The starting design was a nanobody modelled against a bacterial 4a-hydroxytetrahydrobiopterin dehydratase.

Target sequence: MPQIPGWNIIEVDGIEQLTCSFAFKDYLSALNFVNQVANLAEEEDHHPEILLEWGKVTVSWWSHKIKGLHKNDLIAAAKTDSLFSE

Starting nanobody: QVQLQESGGGLVQPGGSLRLSCAASGSISGVALAGWYRQAPGKQREPVAISRGGGITNYAEPVKGRFTISRDNAQNKVYLQMNSLKPEDTAVYYCWLLFFDTDPDSWGQGTQVTVSS

The predicted pose of the binder on its target:
């Protein structure tokens, strides 16, 4: 699985995760993005970790069944990117 | 399975420019991620440039400001414009595409770029 600049691979409790942070002008704009990512997760039945901070959202994808990264996590990352540009 | 063919490599002097092209055998309108990677002899393959969802692009630090990734959906091609080339840019360059609806990724066979006096 190739490295994707902009989406970093991190390890949490022995599990590799694909993570990216997105910046916003305020808390409510960030919260709106969180809701969009949550809706995507429900549509795909594939759920990320989402961290909301003032002006910043961090989204982390991984596949629970394999305790690591799958190509579907890359697809989820790309769909997350598209939500940010809307 | 979409097949990819790189072209545009060659021998160029330091400070020169090259434009790499990646021709896809089918439509690229369904591409989720498009990227250029490179591998120099004895080194690991490394990312160079990525076109992400929503038009977001990222570049490896050594090539920022010198390289530009772009797409032409009408011609089913992805490009890498390389300016101000340096000897350390010498490598085989690979095109990589990830589609939403097909095999998650496809790689080209590579094109050699050599930057030398």
């Amino acid at each position: 699985m190739p490295q994707i600049p902009g989406w970093n691979i991190i390890e949490v409790d022995g599990i590799e995760q694909l993570t990216c942070s997105f910046a916003f002008k305020d808390y409510l704009s960030a919260l709106n993005f969180v809701n969009q990512v949550a809706n995507l997760a429900e549509e795909e039945d594939h759920h990320p970790e989402i961290l909301l901070e003032w002006g910043k959202v961090t989204v982390s994808w991984w596949s629970h069944k394999i305790k690591g990264l799958h190509k579907n996590d890359l697809i989820a990352a790309a769909k997350t990117d598209s939500l940010f540009s809307e | 399975q979409v097949q990819l063919q790189e072209s545009g490599g060659g021998l160029v002097q330091p400070g020169g420019s090259l434009r790499l092209s990646c021709a896809a055998s089918g439509s690229i309108s369904g591409v989720a991620l498009a990227g250029w990677y490179r591998q120099a002899p004895g080194k690991q393959r490394e990312p160079v440039a990525i076109s992400r969802g929503g038009g977001i692009t990222n570049y490896a630090e050594p090539v920022k400001g010198r390289f530009t990734i772009s797409r032409d959906n009408a011609q089913n091609k992805v490009y890498l414009q390389m300016n101000s080339l340096k000897p350390e840019d010498t490598a085989v360059y690979y095109c990589w595409l990830l589609f939403f609806d097909t095999d998650p990724d496809s790689w080209g066979q590579g094109t050699q770029v050599t930057v030398s006096s």

The nanobody lay across two neighbouring parts of the target. Its Tyr37, Pro47, Ile50, Asn58 and Trp107 cradled the target's N-terminal loop from Pro2 to Pro5, while its Ile56, Leu98 and Phe100 rested on a helix near the target's C terminus. The binder's Leu33 and Trp96 bridged the two, and its Arg52 and Asp105 formed salt bridges with target Asp81 and Lys71, respectively. All structures and binding outcomes here came from computation, not experiment. Each design was compared with its parent sequence, the best one up to that point.

The first design changed leucine 33 to serine and isoleucine 56 to asparagine, and was predicted to bind far worse. Leu33, in CDR1, had touched target Ile4 and Ala78, and Ile56, in CDR2, had leaned on target Asp81. The design could not be placed reliably on the target. Both edits traded nonpolar surface for polar groups, so either could have been responsible.

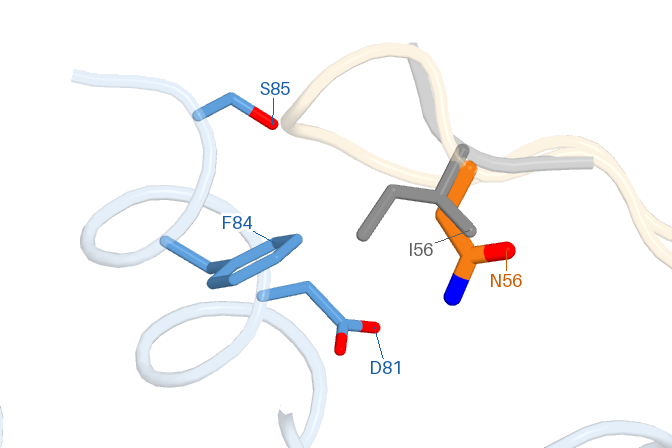
Isoleucine 56 to asparagine, overlaid on the parent's pose near target Asp81, Phe84 and Ser85, with the old side chain gray, the new one orange and the target blue. In every panel, a dashed line is a polar contact in that particular model; the description keeps to bonds found in a majority of the models.

With glycine 54 to leucine and leucine 98 to glycine, the modelled interaction got much weaker. Gly54, in CDR2, had only grazed target Asp81 and Ser82, whereas Leu98, in CDR3, had covered target Leu74 and Ile75. No dependable pose emerged, perhaps because of crowding at one site, a cavity at the other, or both.

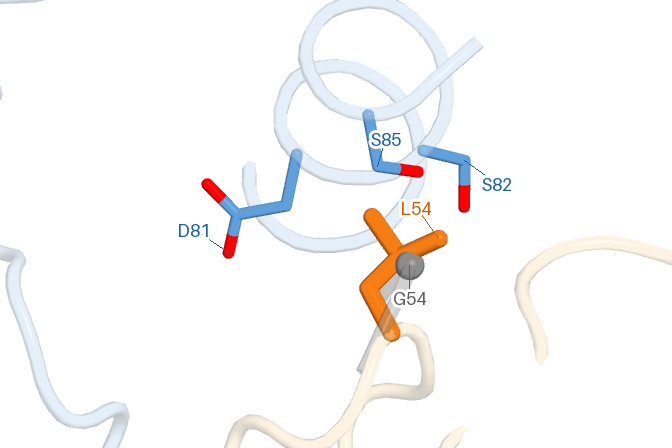
Glycine 54 to leucine, beside target Asp81, Ser82 and Ser85.

Changing isoleucine 56 to leucine and threonine 102 to serine left predicted binding about the same. Leu56 met target Asp81 as its isomer had, and position 102, in CDR3, made no lasting contact before or after. The binder's Asn58 picked up target Gly6, but the parent sequence was kept.

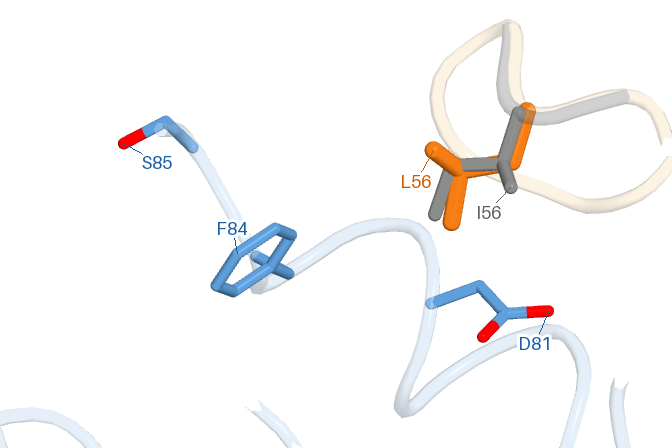
Isoleucine 56 to leucine, near target Asp81, Phe84 and Ser85.

Asparagine 58 to aspartate made the modelled interaction far weaker. This CDR2 residue had rested against target Pro5, and after the edit the binding mode was uncertain. The two side chains are nearly the same shape, which suggested a cost from placing a charge beside the nonpolar proline ring or from losing the amide.

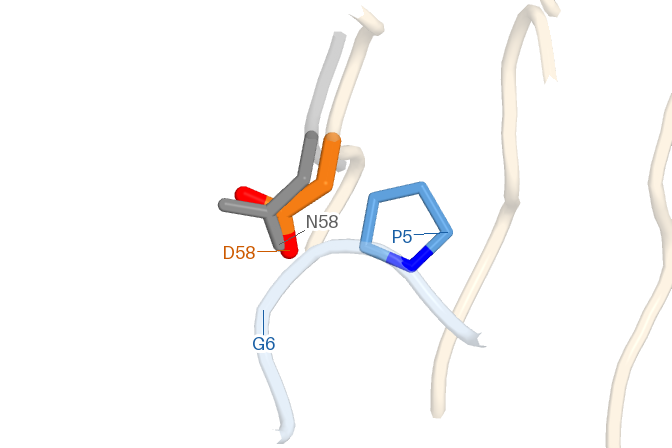
Asparagine 58 to aspartate, next to target Pro5 and Gly6.

A design carrying isoleucine 50 to threonine was predicted to bind much worse. Ile50, in CDR2, had nestled against target Ile4 and Pro5, and no convincing complex formed without it. Threonine keeps the branched shape but is shorter and bears a hydroxyl, probably a poor match for this greasy stretch of loop.

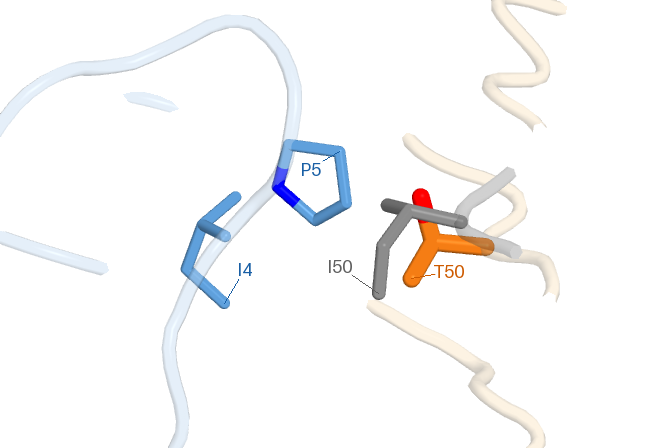
Isoleucine 50 to threonine, with target Ile4 and Pro5.

Pairing glycine 54 to leucine with asparagine 58 to glycine greatly weakened the modelled interaction. The edits added bulk near target Asp81 and Ser82 and removed the side chain that had met target Pro5. The resulting pose was unreliable, and their effects could not be separated.

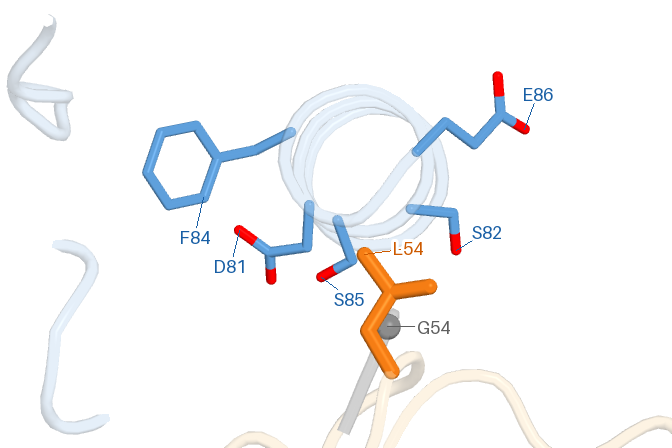
Glycine 54 to leucine, overlaid on the parent's pose near target Asp81, Ser82 and Ser85.

Leucine 98 to tyrosine together with phenylalanine 100 to tyrosine gave far worse predicted binding. Both CDR3 residues had faced the target helix, Leu98 at Leu74 and Ile75, and Phe100 at Lys79. The edit at 98 was the larger change in shape, but with no trustworthy pose, this design alone could not assign the loss.

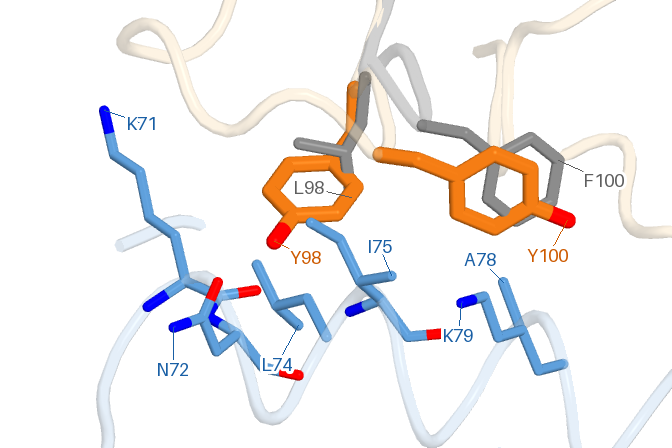
Leucine 98 to tyrosine and phenylalanine 100 to tyrosine, overlaid on the parent's pose near target Leu74, Ile75 and Lys79.

After isoleucine 56 to valine and asparagine 58 to leucine, the modelled interaction got much weaker. Valine shortened the side chain that had touched target Asp81, and leucine replaced the amide beside target Pro5 with hydrocarbon. The nanobody's placement became uncertain, leaving no new contacts to interpret.

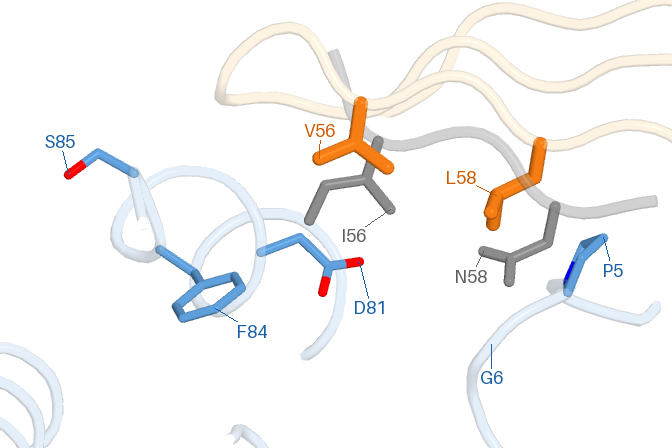
Asparagine 58 to leucine and isoleucine 56 to valine, with target Pro5, Gly6, Asp81 and Phe84.

With phenylalanine 100 to tyrosine alone, the nanobody was predicted to bind better. The ring still lay against target Lys79, and the backbone of binder Gly54 gained a hydrogen bond to target Ser82. Tyrosine plausibly preserved the packing while offering a polar tip suited to a lysine's surroundings. This design became the parent sequence, and it pointed to Tyr98 as the liability in the earlier pair.

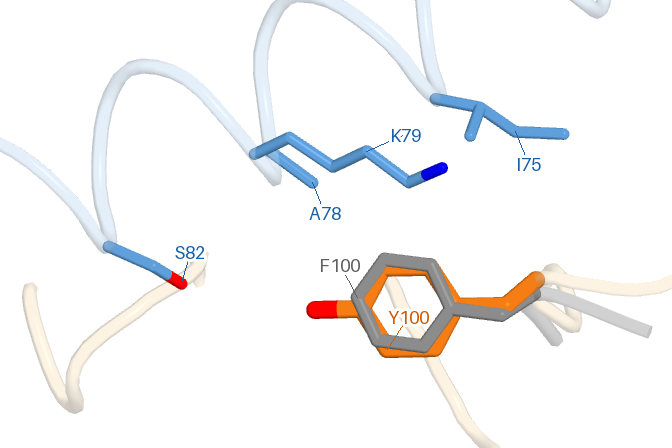
Phenylalanine 100 to tyrosine, among target Ile75, Ala78, Lys79 and Ser82.

Glycine 54 to glutamine sharply weakened the modelled interaction. In the parent sequence, the Gly54 backbone had hydrogen bonded to target Ser82 and Ser85, whereas the edited design had no well-defined pose. A side chain here, like the earlier leucine, may have blocked that close approach or disfavoured a backbone shape that glycine adopts easily.

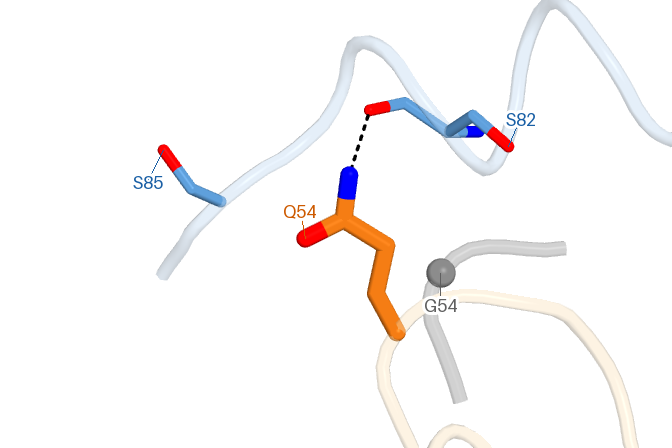
Glycine 54 to glutamine, beside target Ser82 and Ser85.

Leucine 33 to phenylalanine made the modelled interaction stronger. Leucine had reached target Ile4 and Ala78, and the ring kept both while extending to target Trp7, Leu74 and Ala77. It appeared to fill the hydrophobic space between loop and helix more completely. Elsewhere, binder Ile56 gained target Phe84 and binder Tyr100 gained target Ala78, although Gly54 lost its hydrogen bonds to the target's serines. Phe33 was carried forward.

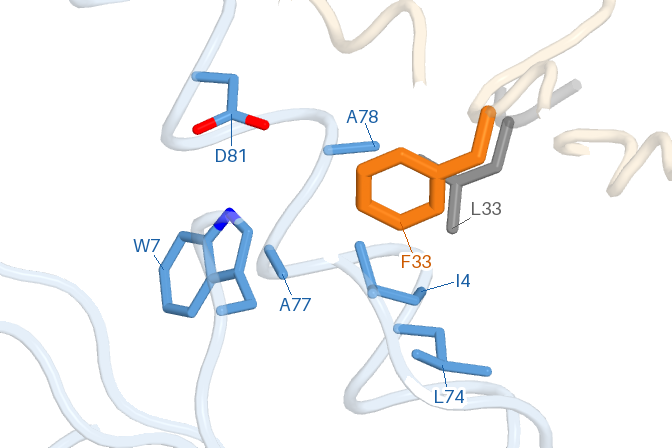
Leucine 33 to phenylalanine, among target Ile4, Trp7, Leu74, Ala77 and Ala78.

The design combining glycine 54 to serine with asparagine 58 to histidine was predicted to bind far worse. It introduced a small side chain where glycine had skimmed target Asp81 and Ser82, and a ring where asparagine had met target Pro5. No credible pose resulted, and either edit might have been the cause.

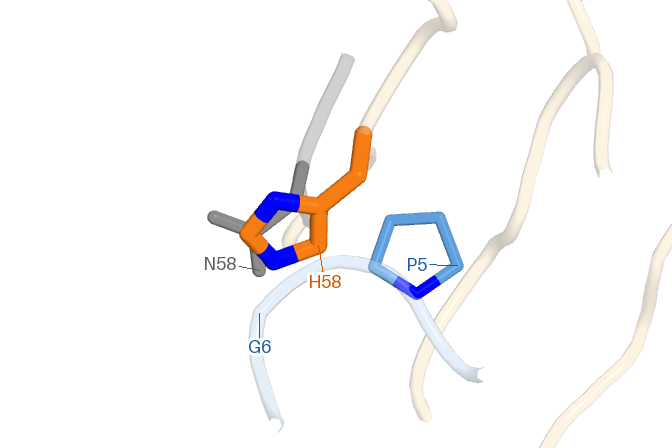
Asparagine 58 to histidine, near target Pro5 and Gly6.

With asparagine 58 to isoleucine, the modelled interaction got far weaker. Ile58 still touched target Pro5, and binder Arg52 gained a hydrogen bond to that proline's backbone. However, binder Phe33 lost target Trp7 and binder Ile50 lost target Ile4. The edit seemed to preserve its local contact at the expense of hydrophobic packing nearby.

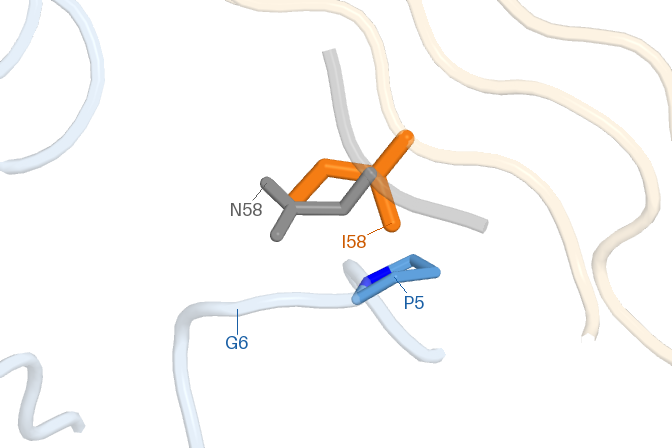
Asparagine 58 to isoleucine, with target Pro5 and Gly6.

Changing leucine 98 to aspartate gave much worse predicted binding. Leu98 had been in contact with target Lys71, Leu74 and Ile75, and the new design could not be positioned with confidence. Aspartate might in principle pair with the lysine, but burying a charge against the aliphatic residues probably cost more.

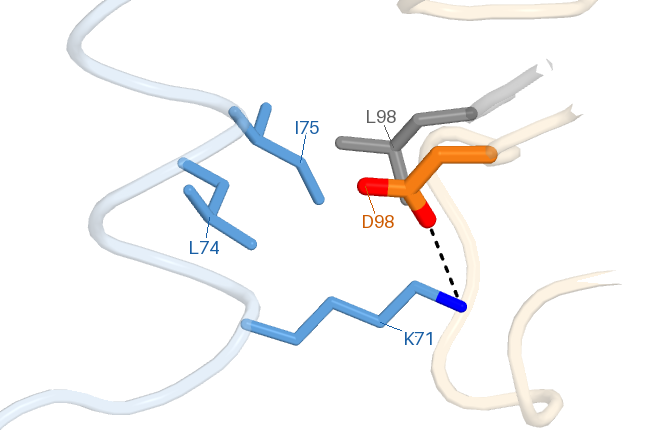
Leucine 98 to aspartate, beside target Lys71, Leu74 and Ile75.

Phenylalanine 33 to asparagine, combined with leucine 98 to serine, left the modelled interaction much weaker. Both original side chains had converged on target Leu74 and its neighbours. Their small polar replacements presumably could not cover that hydrophobic patch, and no clear binding mode remained.

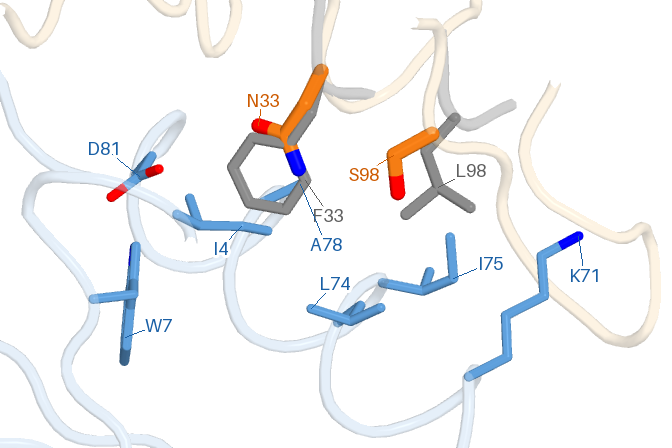
Phenylalanine 33 to asparagine and leucine 98 to serine, overlaid on the parent's pose near target Ile4, Trp7, Leu74 and Ile75.

A design with isoleucine 56 to leucine and threonine 102 to aspartate was predicted to bind better. Leu56 kept the contacts with target Asp81 and Phe84, and Asp102, like threonine, only brushed target Lys71, so the contacts did not explain the gain. Attraction between the new negative charge and the lysine was possible, but neither edit was tested alone. Both entered the parent sequence.

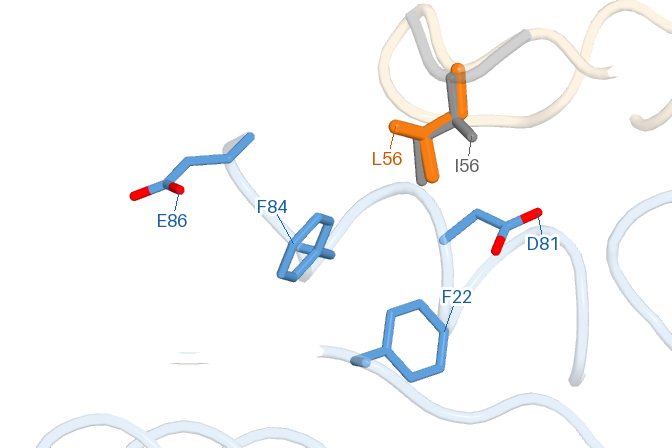
Isoleucine 56 to leucine, among target Phe22, Asp81, Phe84 and Glu86.

Leucine 98 to tyrosine with tyrosine 100 to phenylalanine made the modelled interaction weaker. Phe100 retained target Ala78 and Lys79, but Tyr98 held target Leu74 without leucine's contact to Lys71. The backbones of binder Asp101 and Asp103 also lost their hydrogen bonds to that lysine, suggesting that CDR3 had been disturbed.

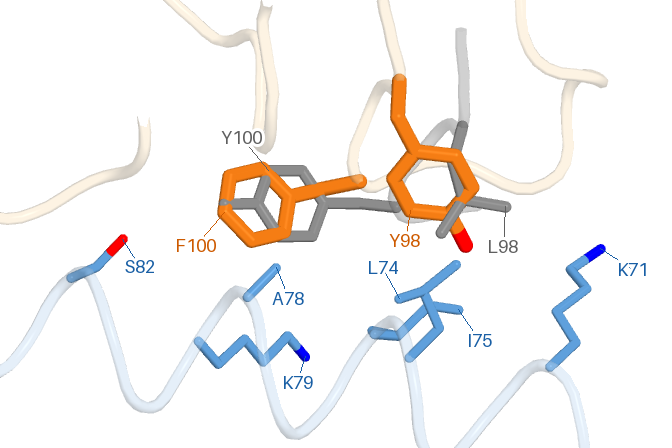
Tyrosine 100 to phenylalanine and leucine 98 to tyrosine, with target Lys71, Leu74, Ala78 and Lys79.

With leucine 98 to tyrosine alone, the nanobody was predicted to bind worse. The same links to target Lys71 disappeared, and in both designs binder Phe33 lost target Ala77 while binder Leu56 gained target Phe22. A new backbone hydrogen bond between binder Gly54 and target Asp81 did not compensate. Tyr98 was thus enough to cause a loss, probably because its bulk displaced CDR3 from the lysine.

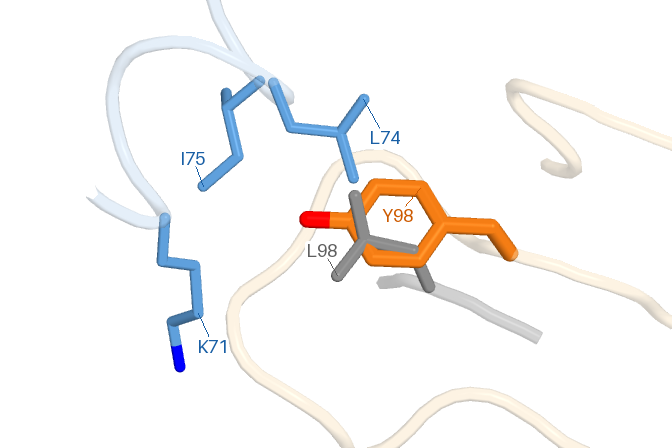
Leucine 98 to tyrosine, next to target Lys71, Leu74 and Ile75.

Aspartate 103 to glutamate left the modelled interaction essentially unchanged. Either residue hydrogen bonded to target Lys71 through the CDR3 backbone, which likely explained why a longer side chain of the same charge mattered little. The parent sequence was retained.

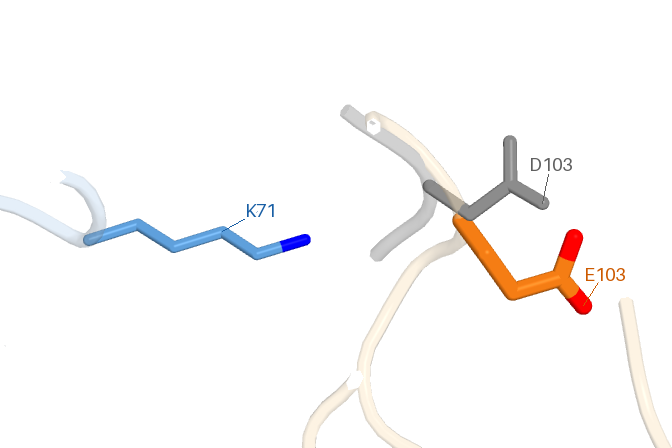
Aspartate 103 to glutamate, beside target Lys71.

The best design overall carried leucine 33 to phenylalanine, isoleucine 56 to leucine, phenylalanine 100 to tyrosine and threonine 102 to aspartate. It was predicted to bind far better than the starting design, with a confidently modelled interface.

Final nanobody: QVQLQESGGGLVQPGGSLRLSCAASGSISGVAFAGWYRQAPGKQREPVAISRGGGLTNYAEPVKGRFTISRDNAQNKVYLQMNSLKPEDTAVYYCWLLFYDDDPDSWGQGTQVTVSS

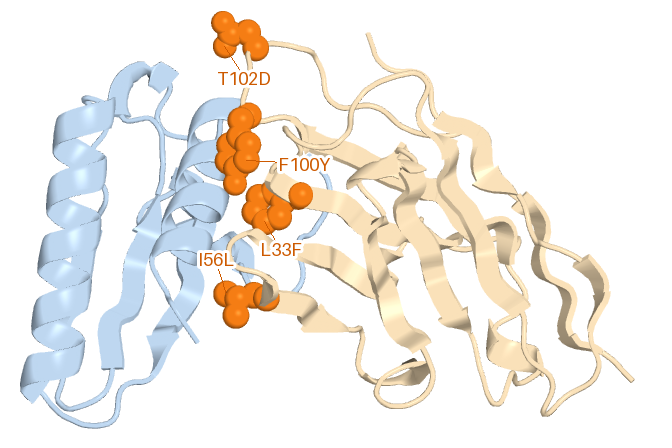
The whole final complex, with the target pale blue, the binder pale orange and the side chains that differ from the start as orange spheres.

For this target, the predictions favoured close hydrophobic packing across the N-terminal loop and the helix. On the binder, that meant a large aromatic at 33 between the two, isoleucine at 50 against target Ile4 and Pro5, and leucine at 98 against target Leu74. Around this core they favoured tyrosine at 100 beside target Lys79, an aliphatic residue at 56, and a CDR3 backbone able to hydrogen bond to target Lys71. Asp102 was supported only in combination with Leu56. The binder's Tyr37, Pro47, Trp96 and Trp107 held the target loop, and its Arg52 paired with target Asp81, though none was varied.

The predictions argued against small or polar residues at binder positions 33, 50 and 98, and against tyrosine's extra bulk at 98. They also favoured leaving Gly54 and Asn58 alone, since every design that replaced either was predicted to bind far worse.